The target is an OmpH family outer membrane protein from Pseudomonadota.

Target sequence: MKNILLAAITLLLGFSSVNAYSDDEAVISIAVVNVTYLLKNAPEAELASQFLKDRFSPREKTLAEEQDKIKKLEEALDANKASWDAEEVLLRTRELRALTRERTRALEDFREELRFARDSALDDVQKGVFQAIEEVRVERKIDIIIQEYVAASQRVDLTPFVLDYLQEKLDSETEQDTDNNKKGE

Starting nanobody, numbered sequentially along the chain: QVQLQESGGGLVQAGGSLRLSCAASGNIYVILAAGWYRQAPGKERELVAGIRYRGTTKYADSVKGRFTISRDNAKNTVYLQMNSLKPEDTAVYYCAVKVYPRGYTGPTEYYWGQGTQVTVSS

Co-folded model of the target and the binder:
């Protein structure tokens, strides 16, 4: 009775151990993505670019108009300084210098704000792209996704599917907002 | 590089049905998005229906419930089933696709069909 139980346990463990080490059934799946392409072409990147244009284009236009005003004041001063009395020339020169200082300060502020906004937008897009790559990896049961490679077969290129995922996510958010706003249909 | 062949247009009585097909061939790895647009005489081109690779669809309000867009990714073909047709649906219908080309990596490319006439008589 004691020896029969030991023999049965040994046989079960032996067969279980052999079956558990079937490594010839393991398949490692590898895919590739073009991260630079994704960063340029993600729908969030297009939205960020439009947001920056809308936010900063009016200020850029204002700065250009101020420069034209300064240029016109310089030309008027140069053309009329022999005709205007010394007090008029002095007042116009002070106005020109004040406008130039104000525009210089505004231009530096604009450049710094645009740089920070652009860097923040790129960081957000990058985070979204890498998150999407991971979601697609899990969905497609891929073990490794590579962004740096010498050559790859087209059939392992997941770039278009990451783009589709990103567009789906954006459209789901837009559709949800639209449904919330269309009460009474 | 990519060619679109549209078919299925024609003349139909009001209340009838048509099925448009758009077969894409050439340098295609994936059709990321496809759609049908229409342009009536004297009007601007408008989106009728769109479909993405994952199957999500979008419709113009004027065709919701009557038109169905679908795709066959194995055949690179997009379909528009048009039911309960009205005279105001009369237009030239254009297939459009957003393509990710074959190769290492390329920009997405947009292609338009030549158009197929749909005429709905009263």
């Amino acid at each position: 009775m004691k020896n029969i139980l030991l023999a049965a346990i040994t046989l079960l463990l032996g067969f279980s151990s052999v079956n558990a080490y079937s490594d010839d059934e393991a398949v490692i799946s590898i895919a590739v993505v073009n991260v630079t392409y994704l960063l340029k072409n993600a729908p969030e990147a297009e939205l960020a670019s439009q947001f920056l244009k809308d936010r900063f284009s009016p200020r850029e236009k204002t700065l250009a108009e101020e420069q034209d005003k300064i240029k016109k004041l310089e030309e008027a001063l140069d053309a009329n300084k022999a005709s205007w009395d010394a007090e008029e020339v002095l007042l116009r020169t002070r106005e020109l210098r004040a406008l130039t200082r104000e525009r210089t300060r505004a231009l530096e502020d604009f450049r710094e704000e645009l740089r920070f906004a652009r860097d923040s937008a790129l960081d957000d897009v990058q985070k979204g792209v890498f998150q999407a790559i991971e979601e697609v990896r899990v969905e497609r049961k891929i073990d490794i996704i590579i962004q740096e490679y010498v050559a790859a077969s087209q059939r392992v290129d997941l770039t278009p599917f990451v783009l589709d995922y990103l567009q789906e996510k954006l459209d789901s958010e837009t559709e949800q907002d639209t449904d919330n706003n269309k009460k009474g249909e | 590089q990519v060619q679109l062949q549209e078919s299925g247009g024609g003349l139909v009585q009001a209340g009838g049905s048509l099925r448009l097909s758009c077969a894409a061939s050439g340098n295609i790895y994936v059709i990321l998005a496809a759609g049908w647009y229409r342009q009536a005489p004297g009007k601007e081109r408008e989106l009728v229906a769109g479909i993405r690779y994952r199957g999500t669809t979008k419709y113009a309000d004027s065709v919701k419930g009557r038109f169905t867009i679908s795709r066959d990714n194995a055949k690179n073909t997009v379909y528009l089933q048009m039911n309960s047709l009205k005279p105001e649906d009369t237009a030239v219908y254009y297939c459009a696709v957003k393509v990710y080309p074959r190769g290492y990596t390329g920009p997405t490319e947009y292609y338009w069909g030549q158009g197929t006439q749909v005429t709905v008589s009263s």

Every structure here is a computed model, and every binding outcome is a prediction drawn from those models, not a measurement.

## Step 1: Position 100

Briefly, what does Y100->Q in the binder's CDR3 do to binding? It greatly improves predicted binding and becomes the baseline. The tyrosine packs against target Y37, T159, P160 and L163 and hydrogen-bonds to D157, while glutamine keeps only Y37. Binder Y29 gains a hydrogen bond to D157, and binder L32 reaches L163. The smaller side chain may let its neighbors settle better.

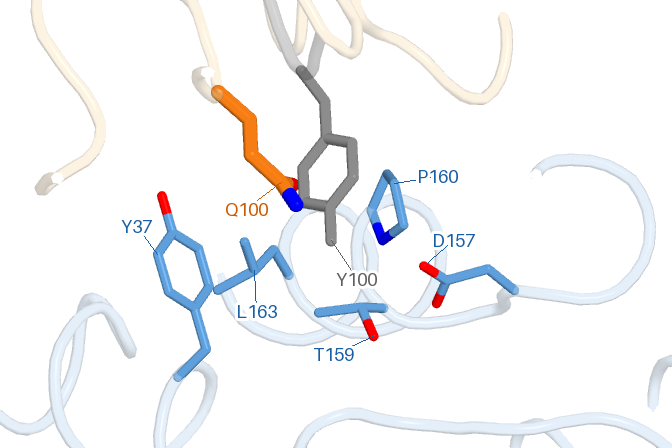
Y100->Q beside target Y37, D157, T159, P160 and L163, with the old side chain gray, the new one orange and the target's residues blue. Dashes in these pictures mark polar contacts in a single prediction; the discussion ignores those that don't recur across predictions.

## Step 2: Position 104

Is Y104->H in CDR3 beneficial, detrimental or neutral? It is predicted to be strongly detrimental. The tyrosine lies against target N34, Y37 and T159 and hydrogen-bonds to D157 and T159. Histidine finds no lasting contact, and the binder shifts. Its smaller, more polar ring probably fills this site poorly.

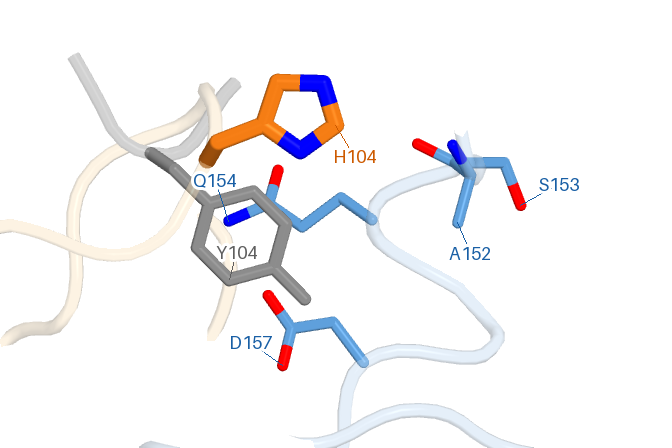
Y104->H near target Q154 and D157, with the old binder overlaid on the new pose.

## Step 3: Position 53

If only improvements are worth keeping, does Y53->M in CDR2 qualify? It doesn't; predicted binding is about flat. Methionine covers the same target residues as tyrosine, P160, F161 and D164, which suggests this patch needs no aromatic ring.

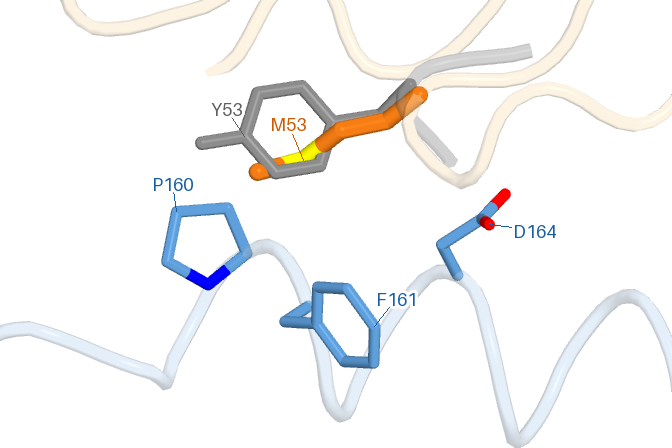
Y53->M against target P160, F161 and D164.

## Step 4: Positions 100, 104 and 106

Would Q100->I, Y104->S and G106->F, all in CDR3, tighten or loosen the grip? They loosen the modeled grip sharply. Isoleucine trades target Y37 for P160 and F161, serine exchanges the tyrosine's contacts for a backbone hydrogen bond to Q154, and phenylalanine rests on Y37 where glycine had a backbone bond. The binder shifts much as in step 2, so losing its Y104 is a suspect, though not isolated here.

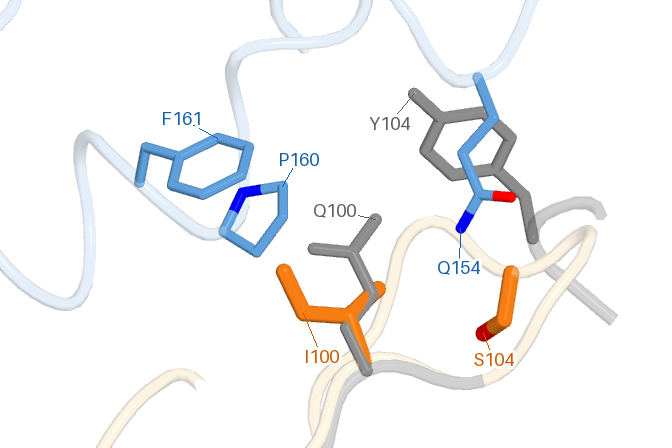
Y104->S and Q100->I near target Q154, P160 and F161, with the old binder overlaid on the new pose.

## Step 5: Position 52

How does R52->Y in CDR2 affect binding? It improves predicted binding and joins the baseline. Arginine forms salt bridges with target D164, E168 and D171. Tyrosine lies along D164, Q167 and E168 and hydrogen-bonds to D171, while binder Y53 and K98 gain hydrogen bonds to D164 and Q167. On this acidic helix, fit seems to count for more than charge.

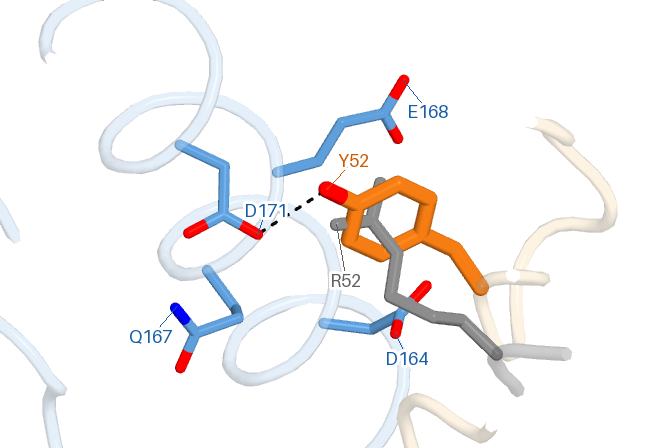
R52->Y beside target D164, Q167, E168 and D171.

## Step 6: Positions 52, 98 and 104

Which label suits Y52->R in CDR2 with K98->Y and Y104->F in CDR3: beneficial, detrimental or neutral? The prediction is strongly detrimental, with no reliable placement of the binder. The set undoes step 5, replaces the lysine bonded to target Q167 and removes a hydroxyl near D157 and T159. These effects cannot be separated.

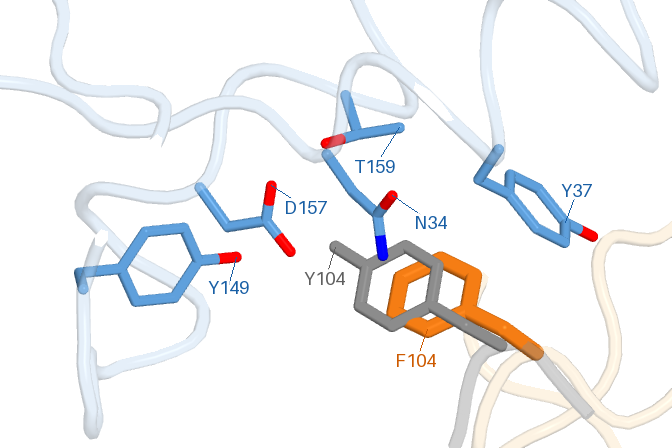
Y104->F near target N34, Y37, D157 and T159, with the variant overlaid on the earlier pose.

## Step 7: Position 52

Does Y52->N earn a place on a budget reserved for better binders? It doesn't; predicted binding falls steeply. Asparagine hydrogen-bonds to target D164 and E168 but misses Q167 and D171, and binder K98 loses its bond to Q167. A short polar side chain apparently cannot replace the ring's reach along the helix.

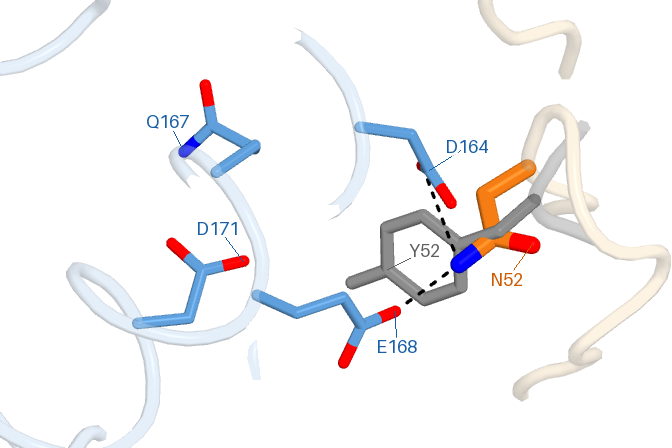
Y52->N beside target D164, Q167, E168 and D171.

## Step 8: Position 54

Would R54->S in CDR2 strengthen or weaken the hold? Likely neither, according to the model, so the baseline stands. Serine gives up salt bridges to target E139 and E168 and packing on F161, D164 and Y165, keeping only the backbone hydrogen bond to D164. The arginine side chain seems to contribute less than its contacts suggest.

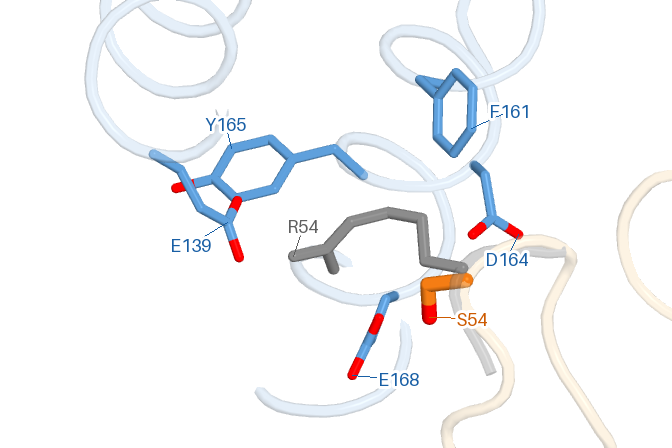
R54->S near target E139, F161, D164, Y165 and E168.

## Step 9: Positions 52, 54 and 104

What do Y52->G, R54->K and Y104->F together do to binding? They badly impair predicted binding, and the binder's position becomes uncertain. Lysine keeps the charge and phenylalanine keeps a ring, but glycine removes the whole side chain spanning target D164 to D171. Given step 7, that loss is a plausible cause.

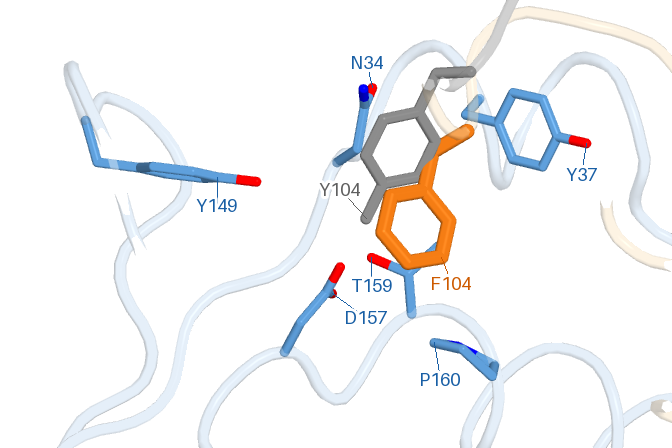
Y104->F near target N34, Y37, D157 and T159, with the variant overlaid on the earlier pose.

## Step 10: Positions 56, 58 and 101

Are T56->S and K58->G in CDR2, with P101->F in CDR3, helpful, harmful or neutral? They are predicted to be very harmful, yielding no dependable complex. In the baseline, the threonine hydrogen-bonds to target E168, the lysine pairs with D171 and E175, and the proline grazes Y37. Lost charge pairing or an altered loop shape could be responsible.

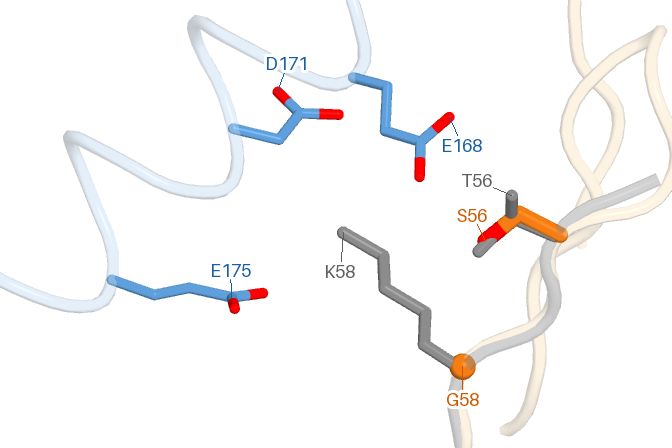
T56->S and K58->G near target E168, D171 and E175, with the variant overlaid on the earlier pose.

## Step 11: Positions 29, 53 and 107

Does combining Y29->L, Y53->K and P107->Y, one in each CDR, qualify as an improvement? It doesn't; predicted binding drops far, and no convincing pose emerges. Leucine lacks the hydroxyl to bond with target D157, lysine brings charge to the nonpolar P160 and F161, and tyrosine adds bulk where proline only brushes Y37 and N41. Any of these could contribute.

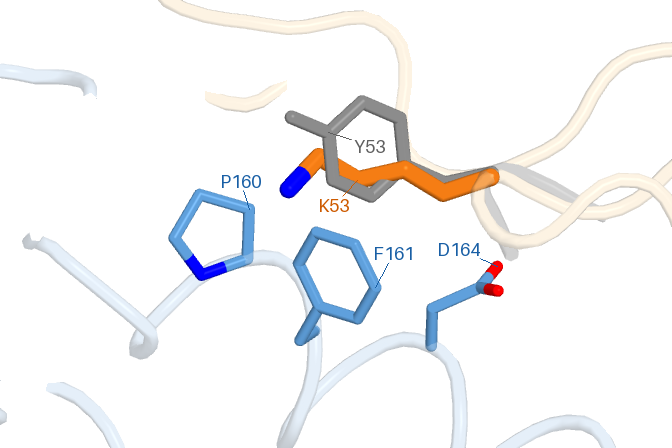
Y53->K near target P160, F161 and D164, with the variant overlaid on the earlier pose.

## Step 12: Positions 53, 54 and 106

Would Y53->L, R54->K and G106->D tighten or loosen the grip? They tighten the modeled grip, and all three enter the baseline. Leucine keeps the packing on target P160, F161 and D164. Lysine retains the salt bridges to E139 and E168 but sheds arginine's packing, and aspartate preserves glycine's backbone bond to Y37. These contacts do not explain the gain, and no single edit can take the credit.

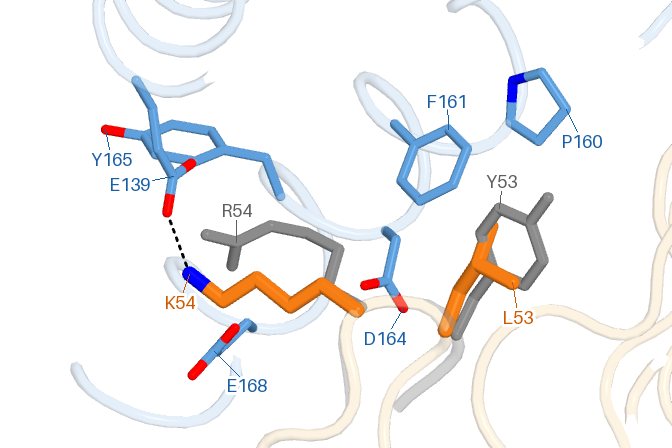
R54->K and Y53->L beside target E139, P160, F161, D164 and E168.

## Step 13: Position 104

In short, what does Y104->F alone do to binding? It has little predicted effect, and the baseline keeps tyrosine. Phenylalanine loses the hydrogen bonds to target D157 and T159 but still packs on N34, Y37 and T159. Set against histidine in step 2, this suggests that the six-membered ring matters more than the hydroxyl.

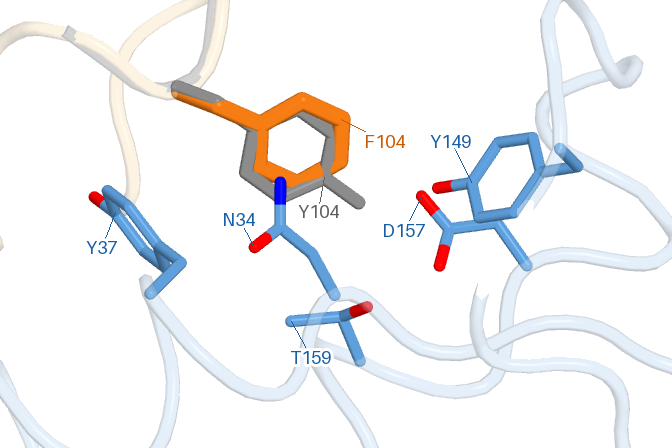
Y104->F against target N34, Y37, D157 and T159.

## Step 14: Positions 29, 30 and 104

How should Y29->N and V30->I in CDR1, with Y104->W, be classed: beneficial, detrimental or neutral? The set is predicted to be severely detrimental, and the binder cannot be placed reliably. Asparagine removes the ring lying on target Q154, D157 and P160, isoleucine adds bulk beside P160, and tryptophan may crowd the site by N34, Y37 and T159. No edit is isolated.

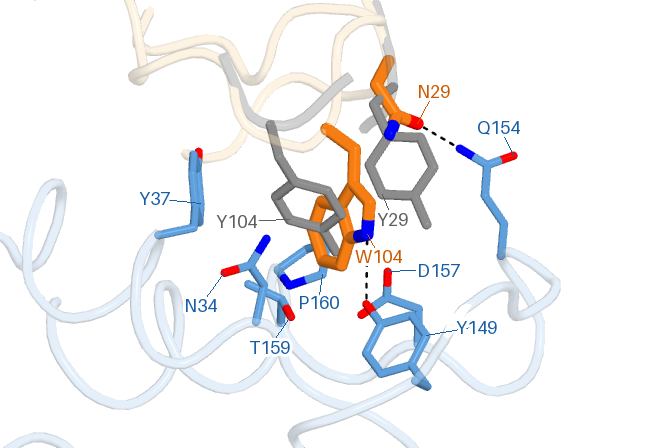
Y104->W and Y29->N near target N34, Y37, Q154, D157 and P160, with no other edit shown.

## Step 15: Position 110

If only gains count, does Y110->S in CDR3 make the cut? It doesn't; predicted binding barely moves. Tyrosine hydrogen-bonds to target Q167, whereas serine makes no persistent contact. The bond appears dispensable, perhaps because binder K98 also engages Q167.

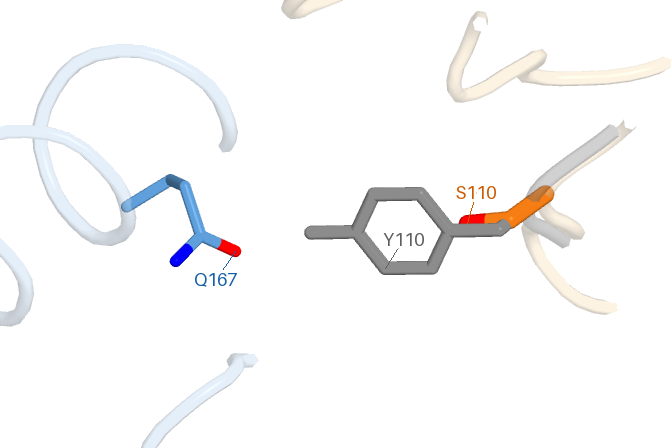
Y110->S near target Q167.

## Step 16: Positions 53, 104 and 107

Would L53->W, Y104->E and P107->T firm up or relax the hold? They weaken the modeled hold greatly, and the binder shifts. Tryptophan keeps target F161 and the backbone bond to D164 but leaves P160. Glutamate only skims Q154, and threonine loses proline's light touch on Y37 and N41. Replacing the ring at 104 with an acid near target D157 is a plausible but untested cause.

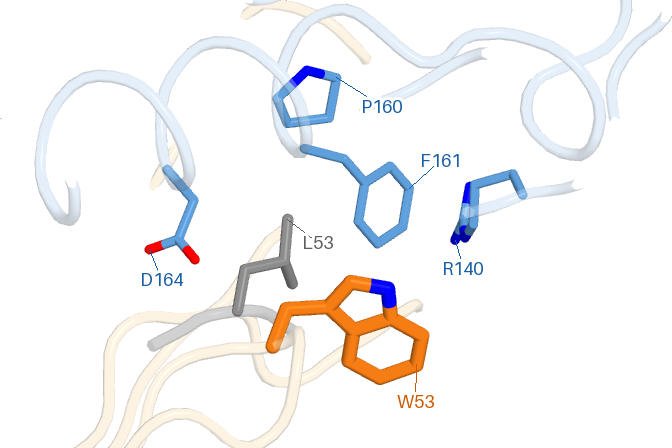
L53->W near target R140, P160, F161 and D164.

## Step 17: Positions 29, 30 and 98

What is the effect of Y29->L, V30->P and K98->R on binding? They sharply impair predicted binding. Leucine and proline merely graze target Q154, giving up the tyrosine's hydrogen bonds to Q154 and D157 and both residues' packing on P160. Arginine loses lysine's bond to Q167. Loosening CDR1 probably contributes, though the edits are not separated.

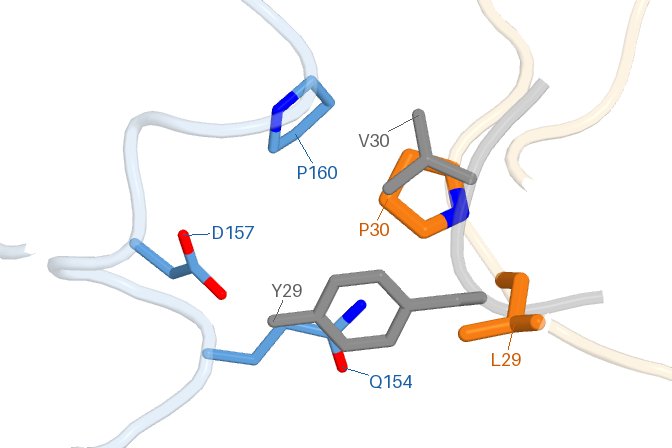
Y29->L and V30->P near target Q154, D157 and P160.

## What the target wants

The best design is the baseline from step 12, carrying Y100->Q, R52->Y, Y53->L, R54->K and G106->D. It is predicted to bind far better than the start, with a confidently modeled interface.

Final sequence: QVQLQESGGGLVQAGGSLRLSCAASGNIYVILAAGWYRQAPGKERELVAGIYLKGTTKYADSVKGRFTISRDNAKNTVYLQMNSLKPEDTAVYYCAVKVQPRGYTDPTEYYWGQGTQVTVSS

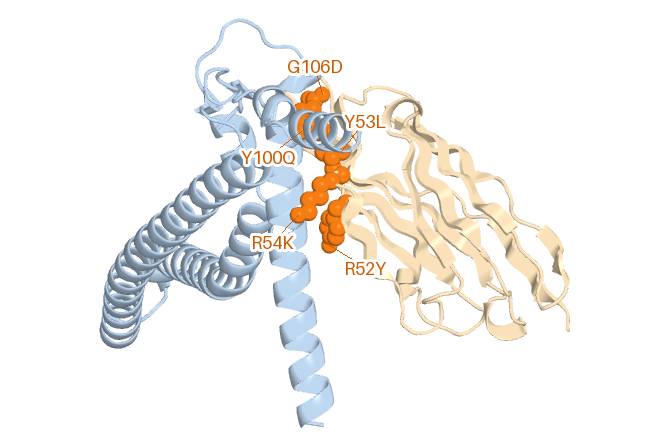
The final complex, with the target pale blue, the binder pale orange and side chains that differ from the start as orange spheres.

The predictions favor two aromatic anchors on the binder: tyrosine at 52, lying along target D164, Q167 and E168 and reaching D171, and tyrosine or phenylalanine at 104, against N34, Y37 and T159. At binder position 100, they prefer glutamine to tyrosine beside target Y37. Binder Y29, bonded to target Q154 and D157, also looks worth keeping, although it is only ever changed alongside other residues.

At binder position 53, leucine, methionine and tyrosine all cover target P160 and F161. Binder K54 and K58 complement the target's acids, but the side chain at 54 appears optional, as does the one at 110.

The predictions argue against shortening binder position 52 or trading its ring for charge, and against small or strongly polar replacements at 104. Extra salt bridges or hydrogen bonds alone are a poor guide on this target.